The target is a transporter from the bacterium Casimicrobium huifangae, shown here as a single chain that may be only one domain of it.

Target sequence: MAWLSANAAAAAEPTETLRNHYNDPFVRVTNAIAACPLPRGPFMTEREAQAEAHPRIERGTTCFMAGKCKEPNAYRYDARIAERAQAAVVDAVRETPALAKSSVWLTVQRRFVFAQGCVGDRRQIAQWEALLRAVPDVEYVSADFAVGSTAKQFQRVPYPVMPTGNAKLP

The starting binder is an 80-residue minibinder built from helices.

Starting design: SRKRALEILYMLLSVFLDDTEGSGYSDDELARRFHGVLLGSFSAEDADDVVSGLREAAEGTSMREAMEAYAQSLKDELER

Predicted structure:
Amino acid sequence: MAWLSANAAAAAEPTETLRNHYNDPFVRVTNAIAACPLPRGPFMTEREAQAEAHPRIERGTTCFMAGKCKEPNAYRYDARIAERAQAAVVDAVRETPALAKSSVWLTVQRRFVFAQGCVGDRRQIAQWEALLRAVPDVEYVSADFAVGSTAKQFQRVPYPVMPTGNAKLP
Amino acid sequence: SRKRALEILYMLLSVFLDDTEGSGYSDDELARRFHGVLLGSFSAEDADDVVSGLREAAEGTSMREAMEAYAQSLKDELER
């Protein structure tokens, strides 16, 4: 009867506490799929946050360097983008109620919008991307959706790292 | 060009100040961390010069206040 418990005795590694260390906006905009797991979103361990400190600063400068932003820090746009994205979702759901049959979270980082969660239909993915891309000041939209409920663990939002090998700042 | 170097300093410092707000880092930790940020874009000599100037400016106040004043000075110069 206890024959199978030997492999179950392998201890899981202790996990570090996950926090939103940089206060990147993280909002749930629909919640109809109760079984959809909470994404990691912008949440990270202290170790991950320390490792991100320098690359995060470099990523925050790209809009100003490209002449697209008046603010030298692109993360300063994110709170307003998050507000406008929430409003855009409300409007989109009003016009296309099927979009509410989803559980979607948004993370905003340096004018990038990362959408994670569960949608009711694969065709909704393009609809989500289009409505979010239309939000003012959004530079990029990345969607990571499951169709229907899932046991998937949505990873911390992917964060494009500036190439370090041949990157030359002026 | 000198203008581009000032733009880089201004944007790096601006993001650094926002990212470290409320961190509780000591003056020395702020200086050392910003020095590391500068090394991504500037020579060790130039990074040393900037941080030495900030340490001097922080005497009688705080490193954060010195950095904020420097960011404002950079902004003012870039807007001339």

The chemical problem here is a mixed surface. Target residues Ile57, Phe64, Met65 and Pro72 offer greasy contact area, and Tyr22 and Tyr75 add aromatic rings. Charged and polar groups sit among them: Glu58 and Arg56 on one helix, Arg76 on another, and Asn73 in a loop. A binder has to cover the greasy parts without leaving the charges unanswered. The starting design does most of this with its first helix, while Val37 on its second helix reaches Ile57.

Every structure and every outcome below comes from a computational model; nothing here has been observed in an experiment. Each variant is compared with the baseline, meaning the best-scoring design up to that point.

## Variant 1: Y10W + D46E

Tyr10 on the binder's first helix becomes Trp, and Asp46 on its third helix becomes Glu. The pair scores above the starting design, so both changes are carried forward into a new baseline. Tyr10 lies against target residues Phe64 and Pro72, and Trp10 covers the same two. A less polar aromatic ring may suit that greasy pair better. Residue 46 has no steady target contact before or after, so the contacts give its change no visible role. Elsewhere, binder Val37 gains contact with His54, while Arg4 loses Pro170. The two changes are not tested apart.

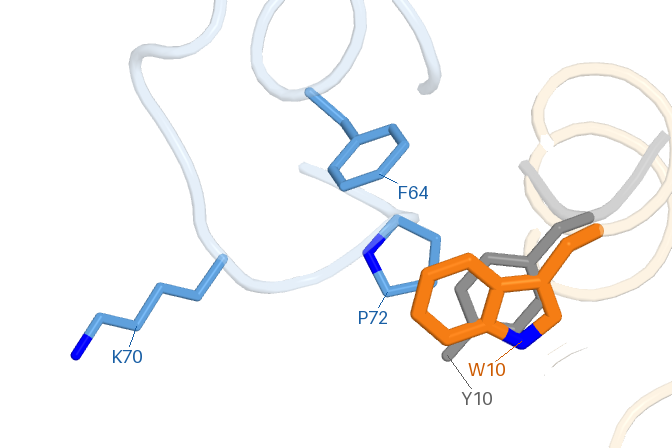
Close-up of Y10W, with the old side chain in gray, the new one in orange and target residues Phe64, Lys70 and Pro72 in blue. Throughout, dashed lines are the polar contacts of just the one model drawn; the text counts only contacts that most of the models share.

## Variant 2: V15M + D18I

Both changes fall on the first helix: Val15 becomes Met and Asp18 becomes Ile. The variant scores far below the baseline, which stays as it is. In the baseline, Val15 nestles among target residues Ile57, Gly60, Asn73 and Tyr75, while Asp18 hydrogen-bonds to Asn73 and forms a salt bridge with Arg76. The model finds no reliable placement for the variant, so its new contacts cannot be read. One possible reason is size, since Met is longer than Val in a spot with target residues on several sides. The share owed to each change is unknown.

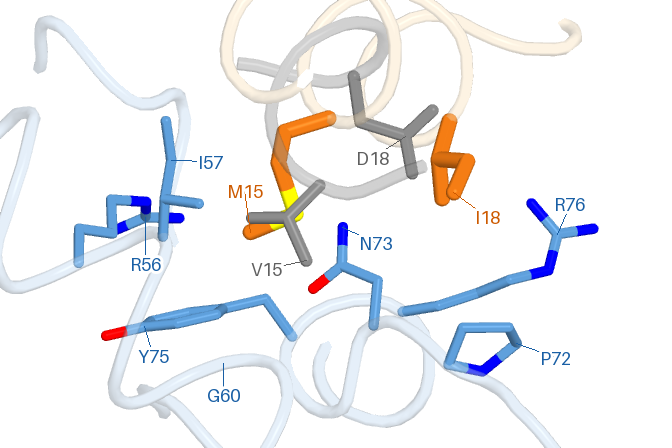
Close-up of V15M + D18I, with target residues Arg56, Ile57, Gly60, Pro72, Asn73, Tyr75 and Arg76.

## Variant 3: D19I + G36L

Asp19, on the first helix, becomes Ile, and Gly36, on the second, becomes Leu. This is expected to hurt binding badly, and the baseline is kept. Asp19 makes a salt bridge with target Arg56 and also touches Tyr22; Gly36 only grazes His54. With both replaced, the predicted complex is too uncertain to interpret. Ile carries no charge to answer Arg56, which is a plausible cause, but Leu36 could also contribute.

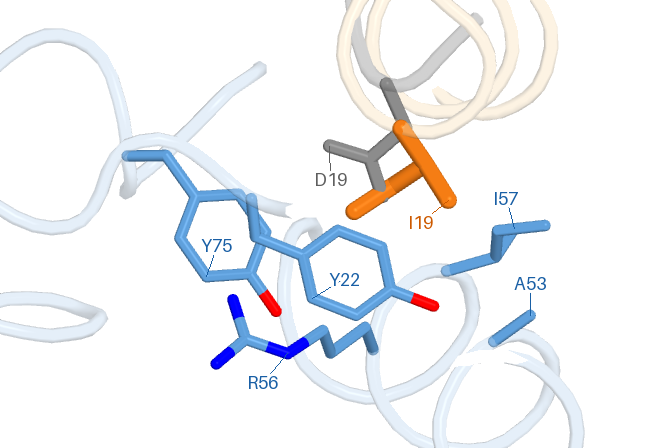
Close-up of D19I, with target residues Tyr22, Ala53, Arg56, Ile57 and Tyr75.

## Variant 4: E7Y + D19I

Here Glu7 becomes Tyr and Asp19 becomes Ile, both on the first helix. Again the score falls far below the baseline, and neither change is kept. Glu7 is only at the edge of Phe64, whereas Asp19 holds its salt bridge with Arg56. The model offers no dependable pose from which to read replacements for those contacts. Losing the negative charge opposite Arg56 may again matter, though D19I has now appeared only in company, never alone.

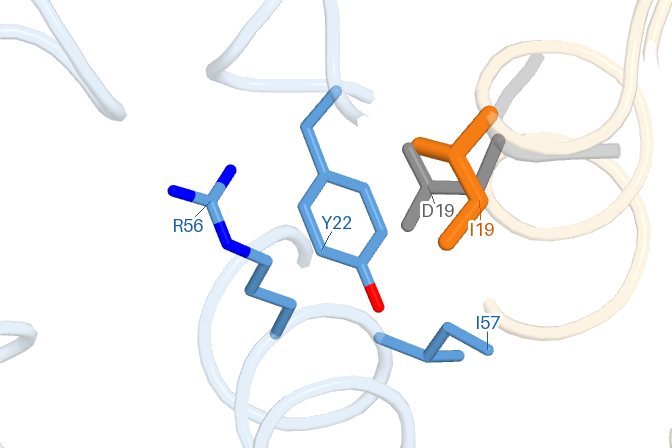
Close-up of D19I in the variant that also carries E7Y, with target residues Tyr22, Arg56 and Ile57.

## Variant 5: R33H

A single change on the second helix turns Arg33 into His. The variant scores far below the baseline, which remains in place. Arg33 has only marginal contact with target His54, and the position of His33 against the target is not predicted reliably. So slight a contact does not explain so large a drop. Because the change is made alone, the model does assign the loss to it, but the reason stays open.

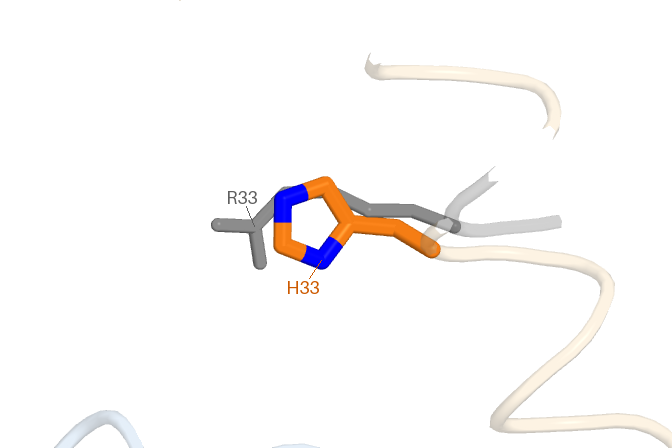
Close-up of R33H, where no target residue is close enough to be drawn.

## Variant 6: S14Q + V15Y

Two neighbours on the first helix change: Ser14 becomes Gln and Val15 becomes Tyr. The prediction is a large loss, and the baseline does not move. Ser14 sits against Pro72, and Val15 is surrounded by Ile57, Gly60, Asn73 and Tyr75. Once both are enlarged, the model no longer places the binder with any assurance. Crowding is a reasonable inference, since both new side chains are bigger than the old ones, but which of them does the harm cannot be told.

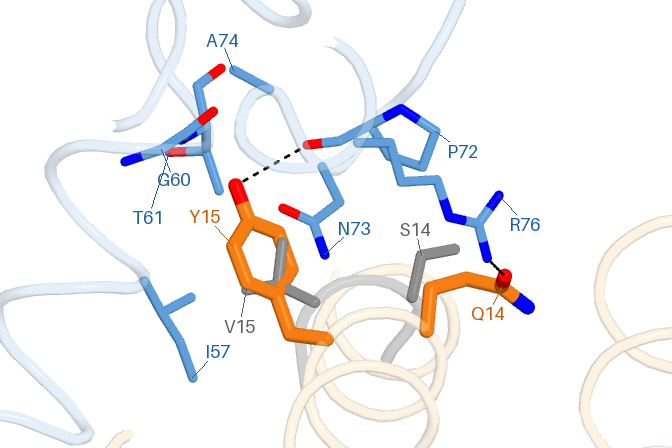
Close-up of S14Q + V15Y, with target residues Ile57, Gly60, Thr61, Pro72, Asn73, Ala74 and Arg76.

## Variant 7: M11V

Met11, in the middle of the first helix's contact face, becomes Val. This one scores above the baseline and replaces it, so Val11 is carried forward. Met11 touches target residues Thr61, Phe64, Met65 and Pro72, and the shorter Val11 still reaches all four. Binder Glu7 also picks up contact with Met65. A smaller side chain may simply fit this spot more easily. As the only change made, M11V accounts for the predicted gain.

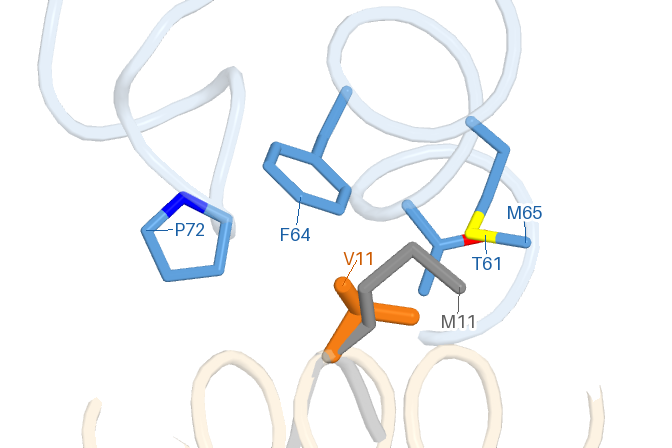
Close-up of M11V, with target residues Thr61, Phe64, Met65 and Pro72.

## Variant 8: W10F

Trp10, introduced in the first variant, becomes Phe. The score is level with the baseline, so Trp10 stays. Phe10 rests on the same two target residues, Phe64 and Pro72. Both side chains are aromatic and largely greasy, which probably explains why the model hardly distinguishes them. The wider ring system of Trp appears not to be essential.

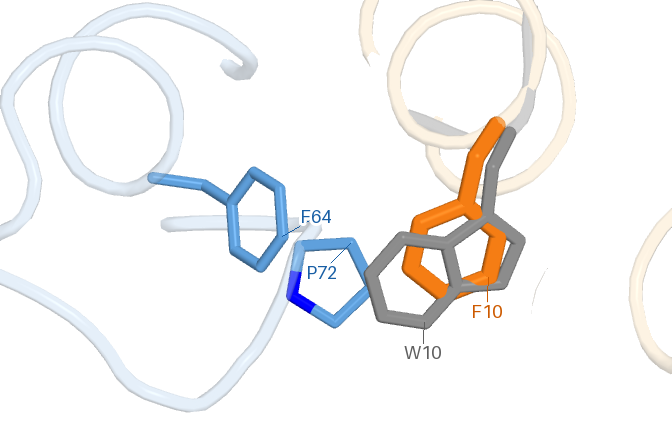
Close-up of W10F, with target residues Phe64 and Pro72.

## Variant 9: E7D + V37F

Glu7 on the first helix becomes Asp, and Val37 on the second becomes Phe. The variant scores far below the baseline, and both changes are dropped. Asp7 keeps its predecessor's contact with Met65. Phe37 actually touches more of the target than Val37 did, adding Ala53 and His54 to Ile57. Meanwhile, binder Arg4 loses Met65 and Val15 loses Tyr75. The bulk of Phe may push the first helix out of its best position, but the two changes are not separated. More contact at one residue does not guarantee a better predicted complex.

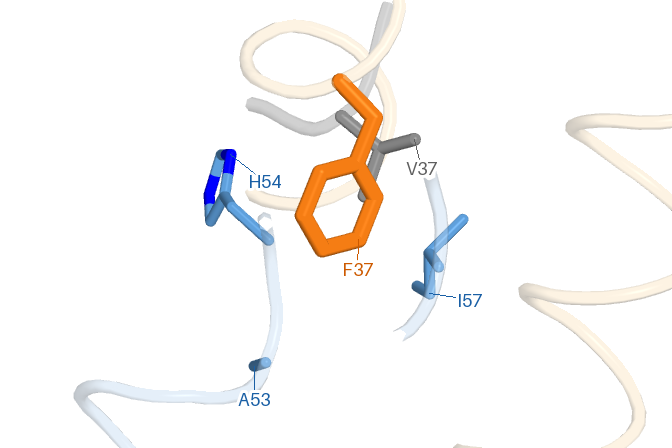
Close-up of V37F, with target residues Ala53, His54 and Ile57.

## Variant 10: D18K

Asp18 becomes Lys, with nothing else altered. It is expected to hurt severely, and the baseline keeps Asp18. That Asp pairs with target Arg76 and hydrogen-bonds to Asn73. No trustworthy pose emerges for Lys18. The likely reason is charge, since Lys puts a positive group where Arg76 is already positive. Here the loss belongs to this one change.

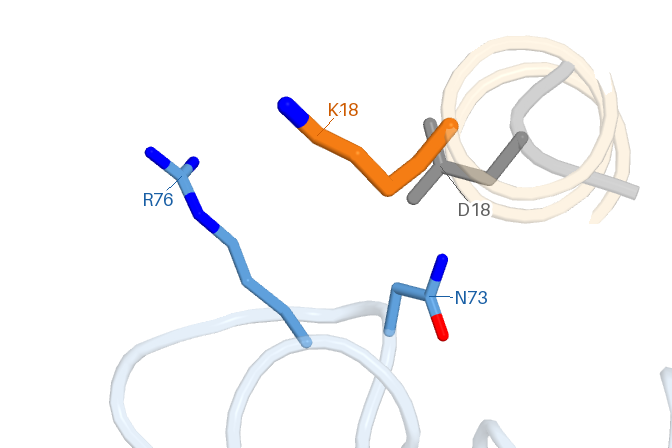
Close-up of D18K, with target residues Asn73 and Arg76.

## Variant 11: F16S + V37S

Two greasy residues become Ser: Phe16 on the first helix and Val37 on the second. The score drops far below the baseline, which is retained. Both original side chains lie against target Ile57. Ser37 keeps that contact, while Ser16 is left just within reach of it. Small polar side chains cover a greasy residue like Ile57 poorly, which probably accounts for much of the loss. How it divides between the two positions is not shown.

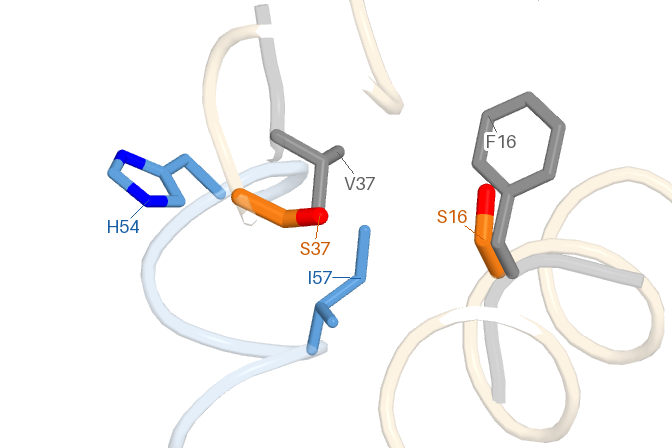
Close-up of F16S + V37S, with target residues His54 and Ile57.

## Variant 12: I8V + V11F

On the first helix, Ile8 becomes Val and Val11 becomes Phe. This pair also scores far below the baseline and goes no further. Ile8 meets only the fringe of Met65, while Val11 contacts Thr61, Phe64, Met65 and Pro72. The model cannot settle where the altered helix sits. Phe is much larger than Val, so crowding at position 11 is a fair guess, in keeping with the gain from shortening Met11. The small trim at Ile8 cannot be ruled out as a contributor.

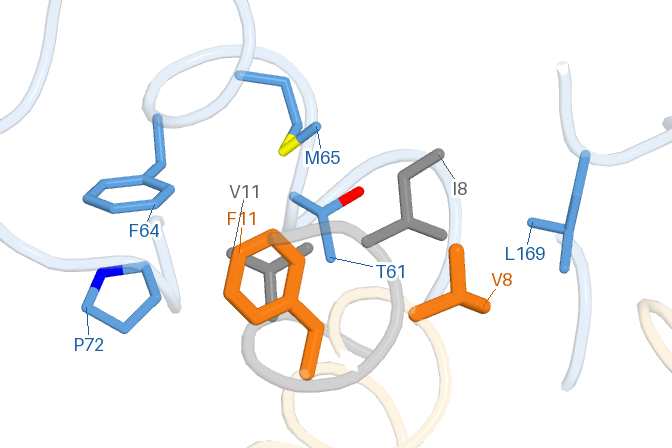
Close-up of I8V + V11F, with target residues Thr61, Phe64, Met65, Pro72 and Leu169.

## Variant 13: E7L + F16L

Glu7 and Phe16, both on the first helix, become Leu. The variant scores below the baseline, a clear loss but not one of the largest, and the baseline stands. Leu7 keeps Met65 and adds Phe64, and Leu16 still covers Ile57. The losses are elsewhere: Arg4 no longer touches Met65, and Asp19 no longer lies along Arg56. Removing the charge of Glu7 or the ring of Phe16 may disturb those neighbours, but the contacts do not say which.

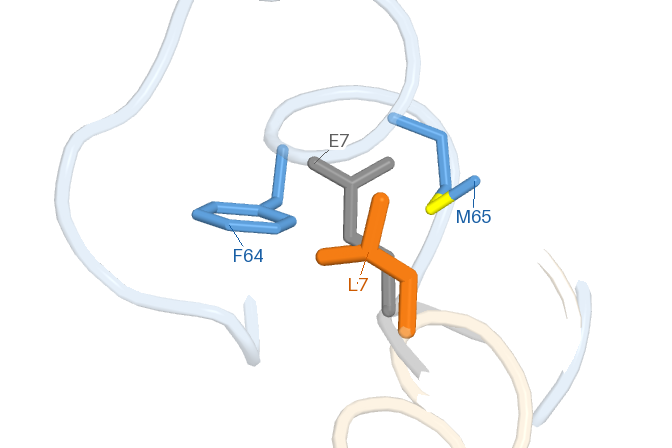
Close-up of E7L, with target residues Phe64 and Met65.

## Variant 14: D19Q

Asp19 becomes Gln, this time as a lone change. It scores far below the baseline, so Asp19 remains. Gln19 still hydrogen-bonds to Arg56 and gains contact with Ile57 and Tyr75, but the salt bridge and the contact with Tyr22 are gone. Arg4 and Glu7 also lose Met65. Gln is polar but uncharged, which suggests that Arg56 calls for a negative charge and not merely a hydrogen-bonding partner.

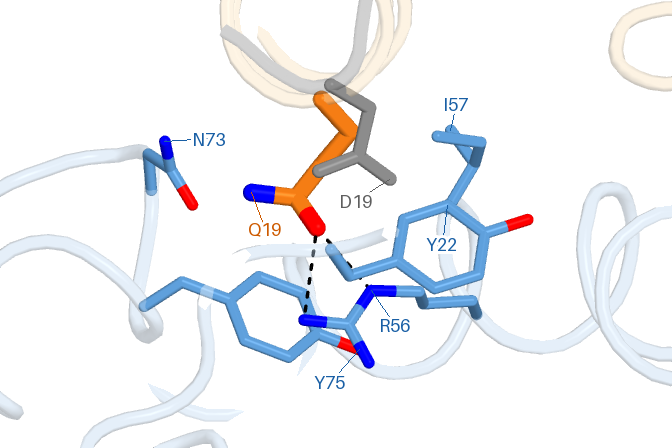
Close-up of D19Q, with target residues Tyr22, Arg56, Ile57, Asn73 and Tyr75.

## Variant 15: E7A + V15P

Glu7 becomes Ala and Val15 becomes Pro, both within the first helix. A large loss is predicted, and the baseline is unchanged. Glu7 touches Met65, and Val15 fills its place among Ile57, Gly60, Asn73 and Tyr75. The variant's own arrangement is too uncertain to compare. Pro tends to disrupt helices, and this helix carries most of the interface, so V15P is the more likely culprit, though E7A is not cleared.

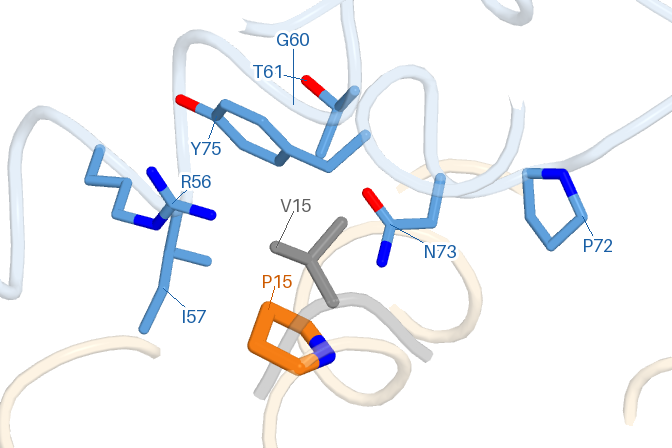
Close-up of V15P laid onto the earlier design's pose, with target residues Arg56, Ile57, Gly60, Thr61, Pro72, Asn73 and Tyr75.

## Variant 16: V15H + D18E

Val15 becomes His, and Asp18 becomes Glu. The result scores far below the baseline, which holds. Val15 has its four-residue contact, and Asp18 its links to Asn73 and Arg76. Glu18 keeps the negative charge, yet the model still gives no firm placement. His is larger and more polar than Val, which may suit position 15 poorly; the extra length of Glu may matter too. The pair leaves this unresolved.

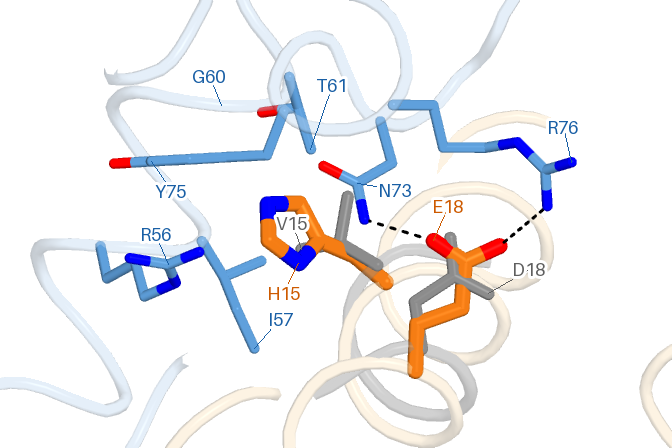
Close-up of V15H + D18E, with target residues Arg56, Ile57, Gly60, Thr61, Asn73, Tyr75 and Arg76.

## Variant 17: V11A + L12K

Val11 becomes Ala, and its neighbour Leu12 becomes Lys. The pair scores above the baseline, and both changes are carried forward. Ala11 keeps Thr61 and Pro72 but gives up Phe64 and Met65. Leu12 had only skimmed Ile57 and Thr61; Lys12 lies against Ile57 and forms a salt bridge with target Glu58. Opposite charges meeting there offer a plausible source of the gain, but the effect of Ala11 is not isolated.

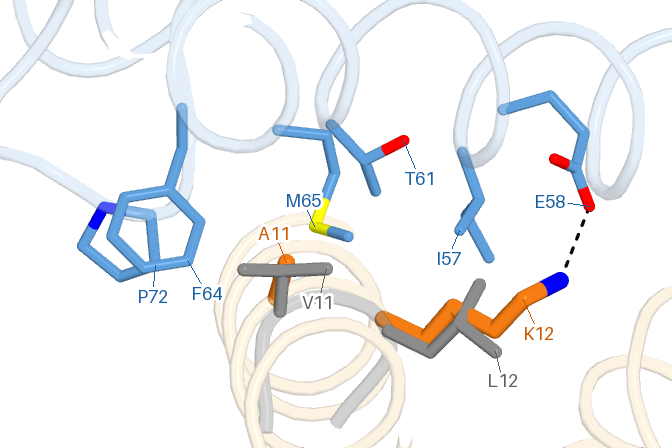
Close-up of V11A + L12K, with target residues Ile57, Glu58, Thr61, Phe64, Met65 and Pro72.

## Variant 18: K12H + D18F

Lys12 becomes His, and Asp18 becomes Phe. The score is about even with the baseline, so Lys12 and Asp18 stay. His12 replaces the salt bridge with a hydrogen bond to Glu58 and touches Thr61 instead of Ile57. Phe18 gives up the polar links but lies against Asn73, Tyr75 and Arg76. Its aromatic surface may make up for the lost charge pairing, although a gain at one position could also be hiding a loss at the other.

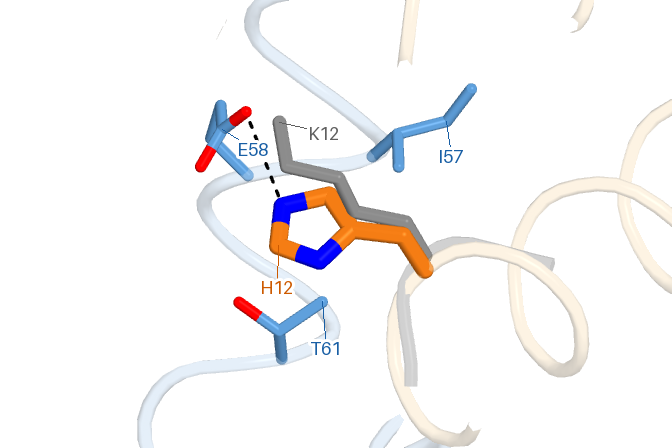
Close-up of K12H, with target residues Ile57, Glu58 and Thr61.

## The best design

The best-scoring design is the one that adds V11A + L12K. Relative to the start it carries Y10W, M11A, L12K and D46E, and it is predicted to bind far better.

Final design: SRKRALEILWAKLSVFLDDTEGSGYSDDELARRFHGVLLGSFSAEEADDVVSGLREAAEGTSMREAMEAYAQSLKDELER

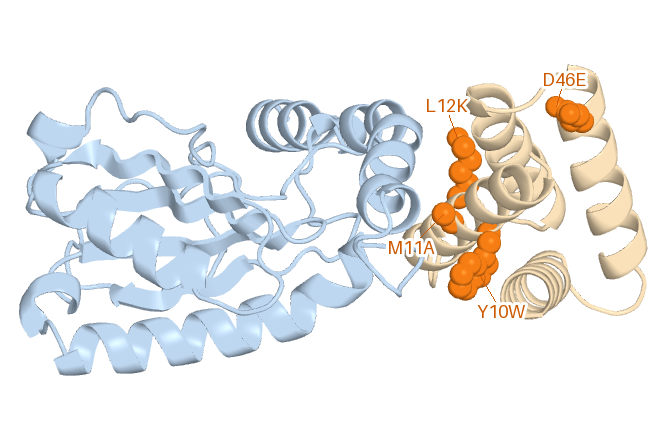
The whole final complex, with the target in pale blue, the binder in pale orange and the side chains that differ from the start as orange spheres.

## What this target wants from a binder

The predictions favor a first helix that matches the site's mixture of grease and charge. Position 10 wants an aromatic side chain against Phe64 and Pro72; Trp and Phe score alike. Position 11 wants something small: Val improves on Met, Ala works alongside Lys12, and Phe fails in company with I8V. Position 12 favors a partner for Glu58, with Lys the safe choice and His a possible one.

Position 15 is best left as Val. Met, Tyr, Pro and His all coincide with large predicted losses, though always beside another change. Position 19 wants Asp for Arg56, since even Gln alone scores far lower. At position 18, Asp suits Asn73 and Arg76, and Lys should be avoided; Phe is tolerated in one pairing, so a negative charge is not strictly required.

Around Ile57, the greasy Phe16 and Val37 are worth keeping. Ser at both is expected to hurt, and so are the pairs containing F16L or V37F. Glu7 is also safest unchanged, although its replacements were never tried alone. Arg33 deserves the same caution: changing it to His costs a great deal in the model, for reasons the contacts do not reveal.